Side-chain replacements in a minibinder against a Nocardia SMI1/KNR4 family protein

The binder covered two regions of its target, an SMI1/KNR4 family protein from Nocardia. One was built from loops and short helical segments bearing acidic and nonpolar side chains. The other was a face of strands and adjoining loops, rich in tyrosine and glutamate. All structures and binding effects described here were predicted by computation, and none was measured experimentally.

Target sequence: MSYDQILLPSGVARTPAEVDAYLTAQEGQPEAGIVAEIAAELERRDGELPEADSFLSSTPLGGKDNGATLVVSTPYDAIGHVRALLFELATPRGYAVYDPQLTWLADPAGHIPATVTHGGAGEFPYVTRELLDLWLPALADPGPYLIVERGDQRYVQTYRHPDGRYTLEYRDGSPDRHFATSVDDAATVADLIWAWTTEDRADFDALDWERLEL

Starting binder, 73 residues: MPSPEEIKREFAEKVRKIKEENPGLADFRLLGLVLNSPEIKKAIKEKLKGYEVAEALEIIQELQEIAREEIAK

Backbone model:
């Protein structure tokens, strides 16, 4: 079984339909230099492994006329490993990462480095407002939570309950400084997490936080 | 509800079994089998019923570390 992740330039698409249109438009176009660079580095790293451990389901990656786009197919048990590699190579080069199976698009425009844990989709090395807007209303079992960590013991997290309410919590340096509140809707949670992440916290700090004894 | 220690012990045993069932598989592949399993995710959620959100999420993060440790053995 293989799993597809797709690289495309930042700013060319905002929705899955726009990604599909862009991919179609790029078919037959000469391979962009950035694509060739990323493909070669992925193939180099995969080639350092025994064939049985290969994280690429389809090779060669490079040398295909798909313009500015790259499709990377991986074994199901290598998804997280490949995703980390794709972000490592894509973000410095101004490239977005798209997952058509889970339908998330991570565009580095406006990103803030953070360790993001999404209960359904896994780990990500940055957060954007667009990712929060996408993920928060759709958090569902078995992993209905999102955690944004910006340092050791410095994080904000949310959990979406079956009734659509959110528990919102943050930790400020130690378990002794862990606070919780309840929020009624995804848009408000997105505003608050983004405020915390960008350190523009007046509205965040004004909430009726309960300190938890953990 | 089971204790955090019971949850962690049972999870560690499950990771070891997956490793035994997949001899020779690279560590990052084993980790993917564990962390991407919908069945394991559902089982963890059921065992965490009754826990406050803060406690449940702490346990979940500890389980990820346990998976890495068990696989690396």
């Amino acid at each position: 079984m293989s799993y597809d992740q797709i690289l495309l330039p930042s700013g060319v698409a905002r929705t899955p339909a726009e990604v599909d249109a862009y991919l179609t438009a790029q078919e037959g176009q000469p391979e962009a230099g950035i694509v060739a660079e990323i493909a070669a580095e992925l193939e180099r790293r995969d080639g350092e492994l025994p064939e049985a451990d290969s994280f690429l389901s389809s090779t060669p990656l490079g040398g295909k006329d798909n313009g500015a786009t790259l499709v990377v197919s991986t074994p199901y048990d290598a998804i997280g490993h490949v995703r980390a590699l794709l972000f490592e190579l894509a973000t410095p080069r101004g490239y977005a990462v798209y997952d058509p199976q889970l339908t998330w698009l991570a565009d580095p425009a406006g990103h803030i480095p953070a360790t993001v844990t999404h209960g359904g989709a896994g780990e990500f090395p940055y957060v954007t407002r667009e990712l929060l807007d996408l993920w928060l209303p759709a958090l569902a079992d078995p992993g209905p939570y999102l955690i944004v960590e910006r340092g050791d013991q410095r994080y904000v997290q949310t959990y979406r309950h079956p009734d659509g309410r959110y528990t919102l919590e943050y930790r400020d340096g130690s378990p002794d400084r862990h606070f919780a509140t309840s929020v009624d809707d995804a848009a408000t949670v997105a505003d608050l997490i983004w405020a915390w992440t960008t350190e523009d916290r007046a509205d965040f700090d004004a909430l009726d936080w309960e300190r938890l004894e953990l | 509800m089971p204790s955090p220690e019971e949850i962690k012990r049972e999870f560690a045993e499950k990771v070891r079994k997956i490793k035994e069932e997949n001899p020779g598989l690279a560590d990052f592949r084993l980790l993917g089998l564990v962390l991407n399993s919908p069945e394991i995710k559902k089982a963890i959620k059921e065992k965490l019923k009754g826990y406050e959100v803060a406690e449940a999420l702490e346990i979940i993060q500890e389980l990820q570390e346990i998976a890495r440790e068990e696989i690396a053995k």

Helix 2 of the binder lay against the first region, while helix 4 crossed the strands and helix 3 met a loop beside them.

Trial 1. N36M, in helix 2, was predicted to diminish binding greatly and was not kept. The binder's Asn36 had formed a hydrogen bond with the backbone of target Tyr76. A methionine side chain cannot reproduce that bond, which may explain the loss, although the variant could not be placed reliably on the target.

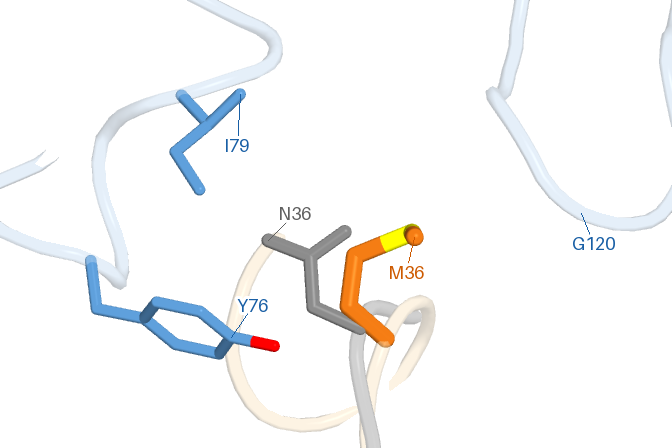
N36M laid onto the earlier design's pose, with the old side chain in gray, the new one in orange and target Tyr76, Ile79 and Gly120 in blue. The close-ups each come from a single predicted structure, whose polar contacts are dashed; the text follows the consensus of the predictions, so the two can differ.

Trial 2. Q61M, in helix 4, was expected to enhance affinity. The binder's Gln61 had hydrogen-bonded to target Glu149, whereas methionine rested against target Ile147. Covering this nonpolar strand residue was probably worth more than a polar bond that competed with water. Q61M was carried forward.

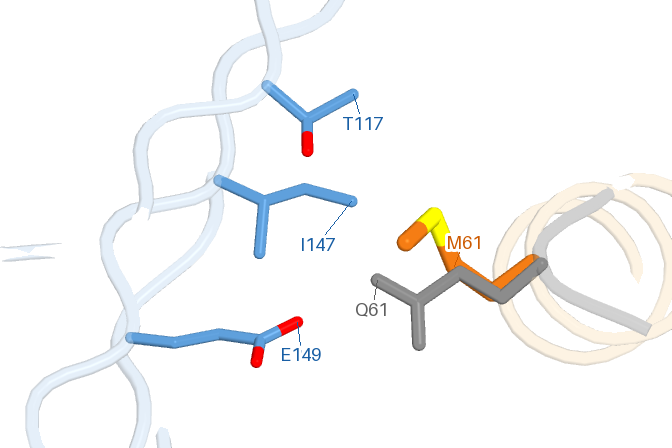
Q61M with target Thr117, Ile147 and Glu149.

Trial 3. With A54G, in helix 4, predicted affinity decreased. The binder's Ala54 had touched target His178 and Leu214, while glycine made only a backbone hydrogen bond to target Glu169. Binder Phe28 also lost contact with target Ala78. The methyl group presumably filled a small space and steadied the helix, and alanine was retained.

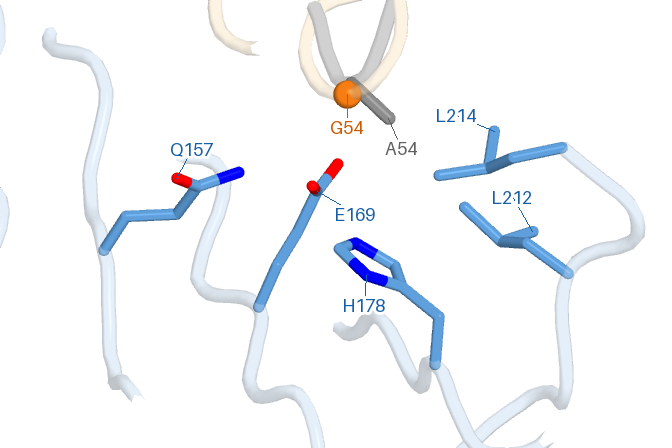
A54G with target Glu169, His178 and Leu214.

Trial 4. F28K/L57N scored far below the best design so far and was discarded. In binder helix 2, Phe28 had nestled among target Leu49, Phe55, Ala78 and His81; in helix 4, Leu57 had lain against target Tyr145 and Gln157. The variant had no dependable binding arrangement. Polar replacements probably undermined hydrophobic packing in both regions, but their separate effects could not be distinguished.

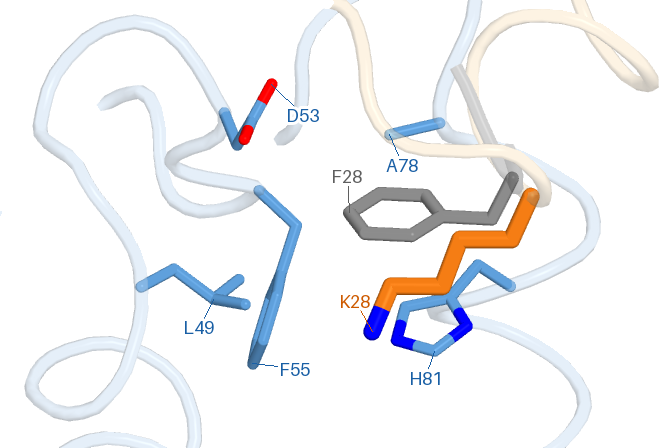
F28K laid onto the earlier design's pose, with target Leu49, Phe55, Ala78 and His81.

Trial 5. L57A was predicted to be very harmful. Shortening this helix 4 side chain removed the atoms that had reached toward target Tyr145 and Gln157, and the binder's position became uncertain. Because alanine suits a helix well, lost packing was a likelier cause than a damaged fold. Leucine stayed.

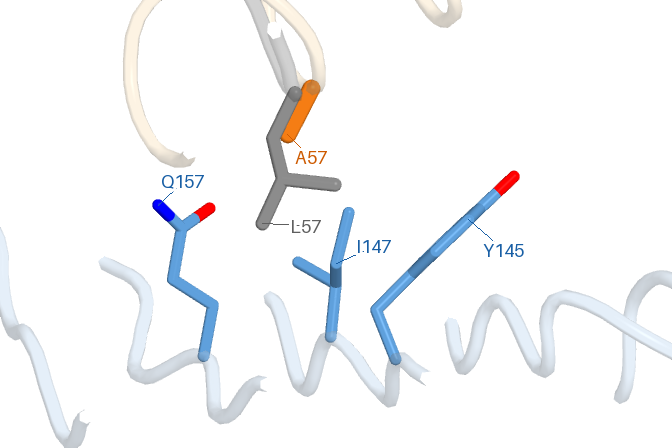
L57A with target Tyr145, Ile147 and Gln157.

Trial 6. I60P was expected to reduce affinity sharply and was dropped. The binder's Ile60 had leaned on target Tyr145, which proline only grazed, although binder Leu57 gained a contact with target Tyr159. Proline lacks the backbone hydrogen needed for helical bonding, so it probably distorted helix 4 in the middle of the interface.

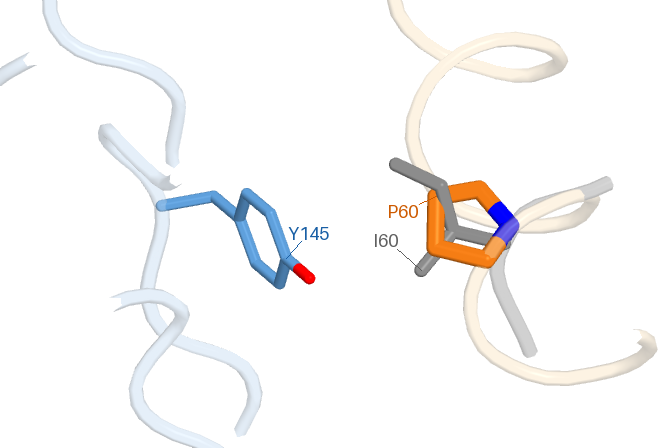
I60P with target Tyr145.

Trial 7. Predicted affinity decreased steeply with V53N, early in helix 4. The binder's Val53 had contacted target Tyr159 and Thr167, but asparagine kept only the tyrosine. An amide is costly to withdraw from water without a hydrogen-bonding partner, which may have made it a poor substitute. Valine was retained.

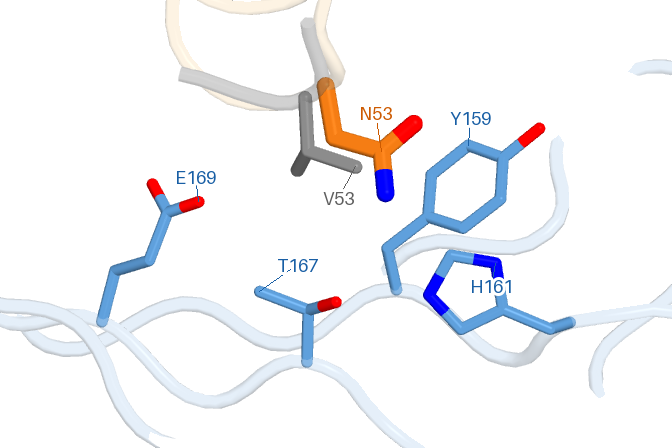
V53N with target Tyr159, His161, Thr167 and Glu169.

Trial 8. K45V, in helix 3, was predicted to boost binding. The binder's Lys45 had touched target loop residues Asp141 and Pro142, forming a salt bridge with the aspartate. Valine kept only the contact with Pro142, so the contacts alone did not explain the gain. Possibly a compact nonpolar group suited the proline ring, and the salt bridge had contributed little. K45V was carried forward with Q61M.

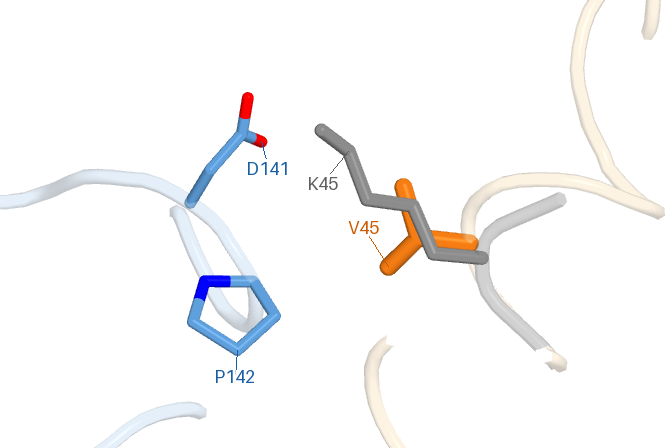
K45V with target Asp141 and Pro142.

Trial 9. L57F scored far below the best design so far and was not adopted. Like the leucine it replaced, phenylalanine met target Tyr145 and Gln157, and it also reached Ile147, Thr158 and Tyr159. Binder Lys41 gained a hydrogen bond to the backbone of target Gly120. The added contacts may have reflected crowding by the rigid ring. Together with L57A, this suggested a space sized for leucine.

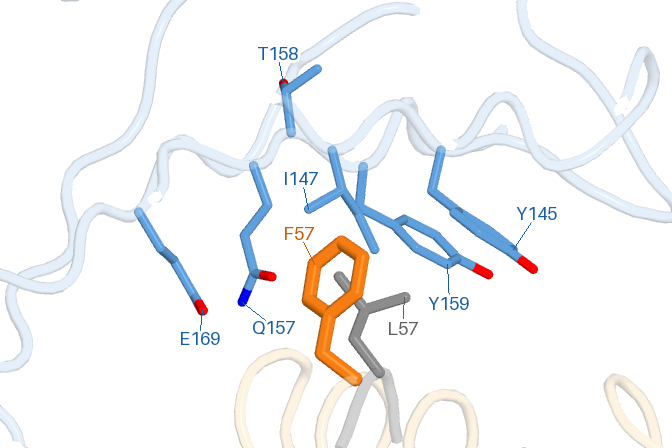
L57F with target Tyr145, Ile147, Gln157, Thr158 and Tyr159.

Trial 10. A56K/Q64K, both in helix 4, was predicted to be helpful. The binder's Ala56 had made no lasting contact, whereas Lys56 lay against target Tyr159 and hydrogen-bonded to it. Binder Gln64 had only brushed target Thr117 and Glu123, whereas Lys64 formed a salt bridge with Glu123, already a partner of binder Arg68. Long, positive side chains plausibly suited this aromatic and acidic surface, but neither replacement could be credited alone. Both were carried forward.

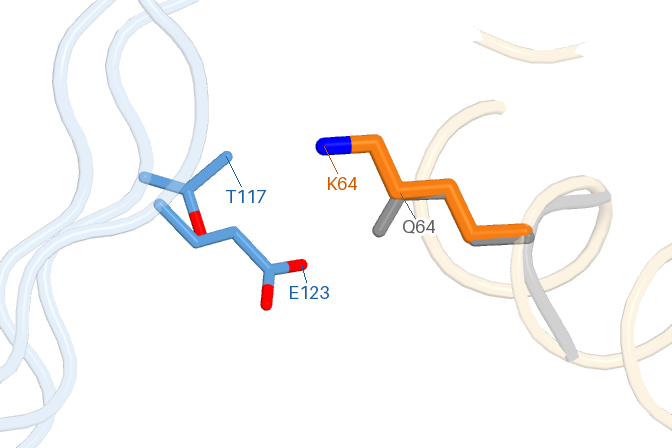
Q64K with target Thr117 and Glu123.

Trial 11. E58D, in helix 4, left predicted affinity essentially unchanged. The binder's Glu58 had formed a salt bridge with target Arg171, and the shorter aspartate preserved it. The pairing apparently tolerated either length of acidic side chain. Glutamate remained in place.

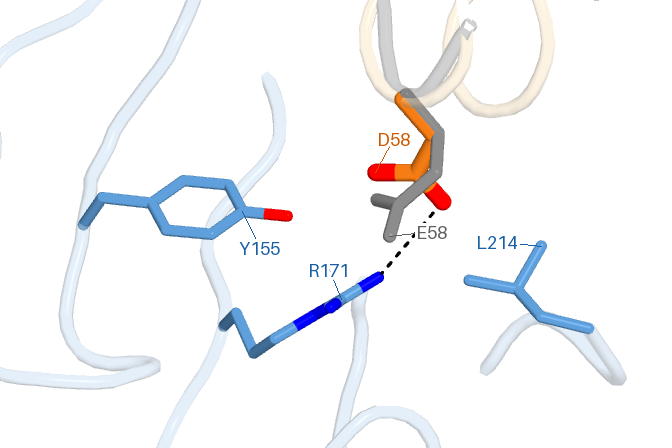
E58D with target Tyr155, Arg171 and Leu214.

Trial 12. I60E was predicted to be harmless, with no clear gain, and was not kept. Glutamate rested on target Tyr145 as isoleucine had, presumably through its methylene groups, and binder Met61 gained a contact with target Thr117. This tolerance supported the inference that proline had acted mainly through the backbone of helix 4.

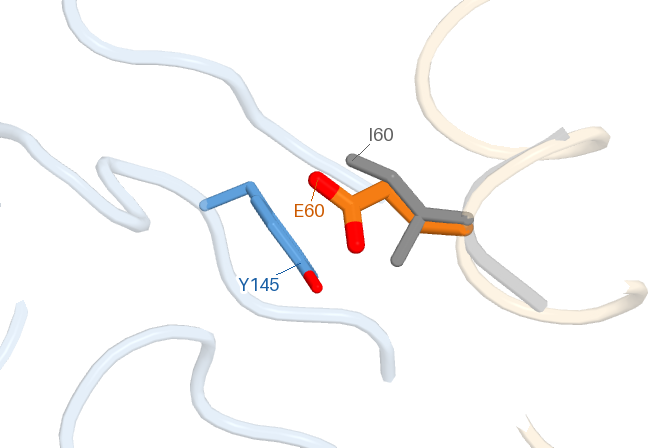
I60E with target Tyr145.

Trial 13. F28W/L57F was expected to reduce affinity greatly and was discarded. The binder's Phe28 had contacted target Leu49, Phe55 and His81; tryptophan kept His81 but exchanged the others for Asp53 and Ala78. Nearby, binder Arg29 left target Pro75 and engaged target Asp53, against which binder Ala26 no longer packed. Binder Phe57 and Lys41 made the same added contacts as in trial 9, and binder Lys56 lost its hydrogen bond to target Tyr159. Since L57F alone had been predicted to be very harmful, the effect of tryptophan remained unresolved.

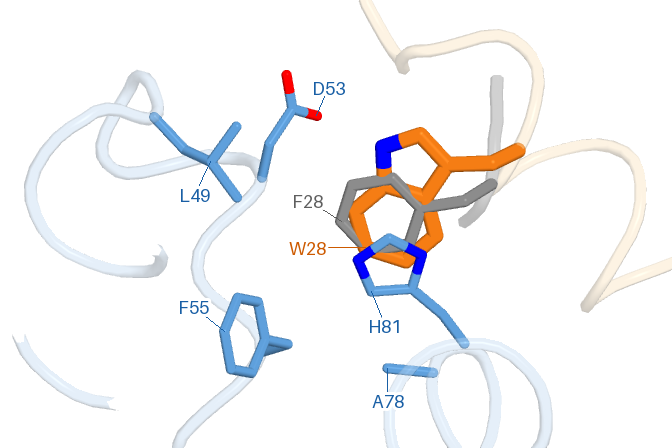
F28W with target Leu49, Asp53, Phe55, Ala78 and His81.

Trial 14. V53F was predicted to diminish binding severely and was dropped. Beyond valine's target partners, Tyr159 and Thr167, the ring reached Tyr145, Gln157, Thr158 and Glu169. Binder Ala54 and Leu57 gained contacts with target Leu214 and Ile147, respectively. However, the hydrogen bonds from binder Ala54 to target Glu169 and from binder Lys56 to target Tyr159 disappeared, and binder Val45 left target Pro142. The bulky ring probably wedged its neighbors out of position.

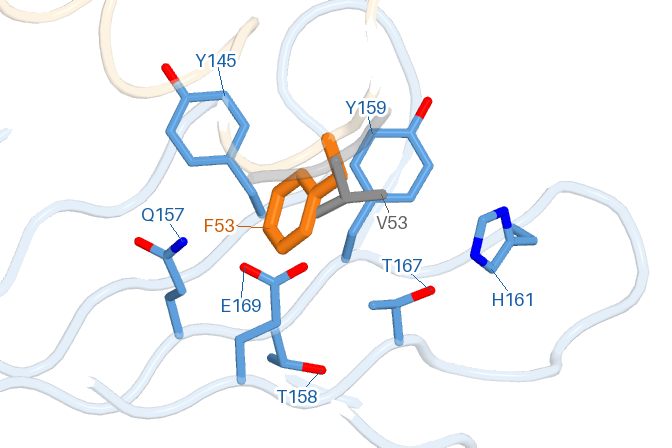
V53F with target Tyr145, Gln157, Tyr159, Thr167 and Glu169.

Trial 15. L33V, in helix 2, scored about level with the best design so far. Both leucine and valine touched target Asp77, suggesting that this contact with a charged residue did not need a precise nonpolar fit. Leucine was retained.

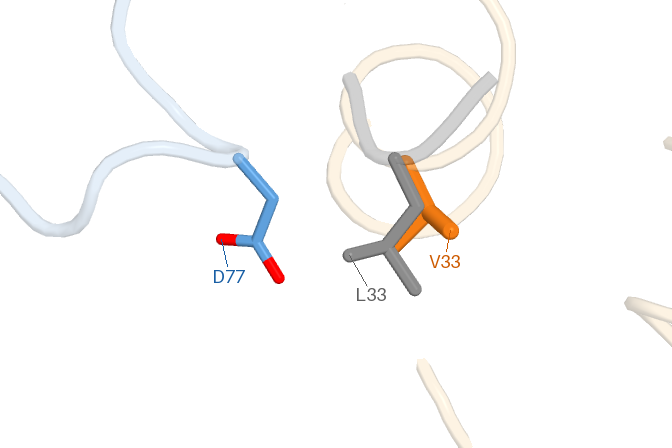
L33V with target Asp77.

Trial 16. With V53S, predicted affinity decreased, and the replacement was not kept. Like asparagine, serine held the contact with target Tyr159 but lost the one with target Thr167. The variants at binder position 53 together suggested that this site preferred a side chain both nonpolar and compact.

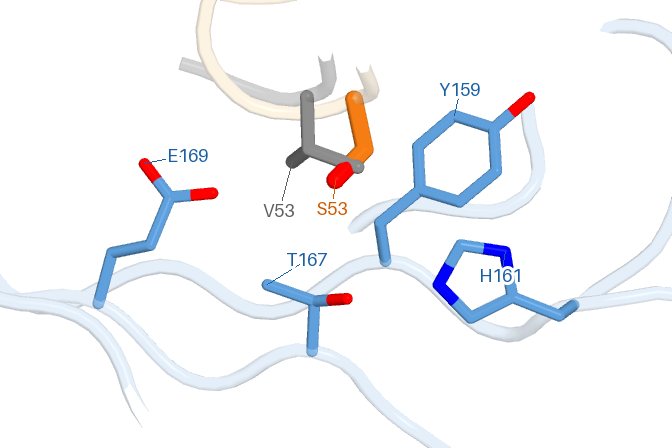
V53S with target Tyr159, His161, Thr167 and Glu169.

The best design overall was that of trial 10, carrying K45V/A56K/Q61M/Q64K. It scored far above the starting design, and its interface was predicted with confidence.

Final binder: MPSPEEIKREFAEKVRKIKEENPGLADFRLLGLVLNSPEIKKAIVEKLKGYEVAEKLEIIMELKEIAREEIAK

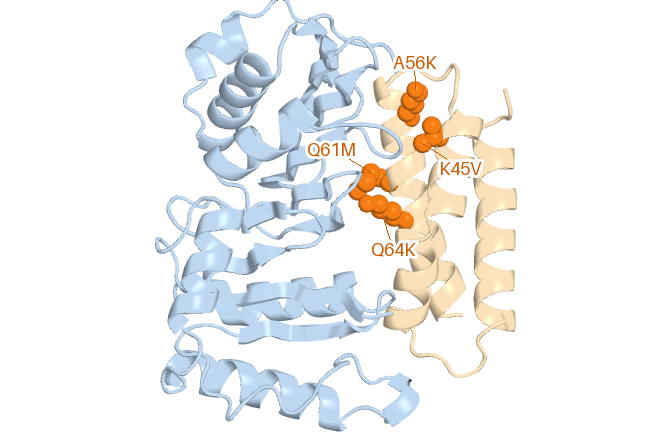
The final complex, with the target in pale blue, the binder in pale orange and the side chains that differ from the start as orange spheres.

Against this target, the predictions favored closely fitted nonpolar side chains along binder helix 4: Val53 against target Tyr159 and Thr167, Leu57 against target Tyr145 and Gln157, and Met61 against target Ile147, with alanine preferred to glycine at position 54. They also favored valine at binder position 45, beside target Pro142, and, as a pair, lysines at 56 and 64 facing target Tyr159 and Glu123. In helix 2, they supported Asn36, which bonded to the backbone of target Tyr76. Binder Phe28 occupied a largely nonpolar patch and binder Arg29 paired with target Asp77, although neither was tested alone.

Binder position 33 tolerated valine, 58 tolerated aspartate and 60 tolerated glutamate. The predictions argued against aromatic bulk at 53 or 57, polar side chains at 53, shortening at 54 or 57, methionine at 36 and proline within helix 4. On the target's strands, they favored a matched size and shape over simply touching more residues.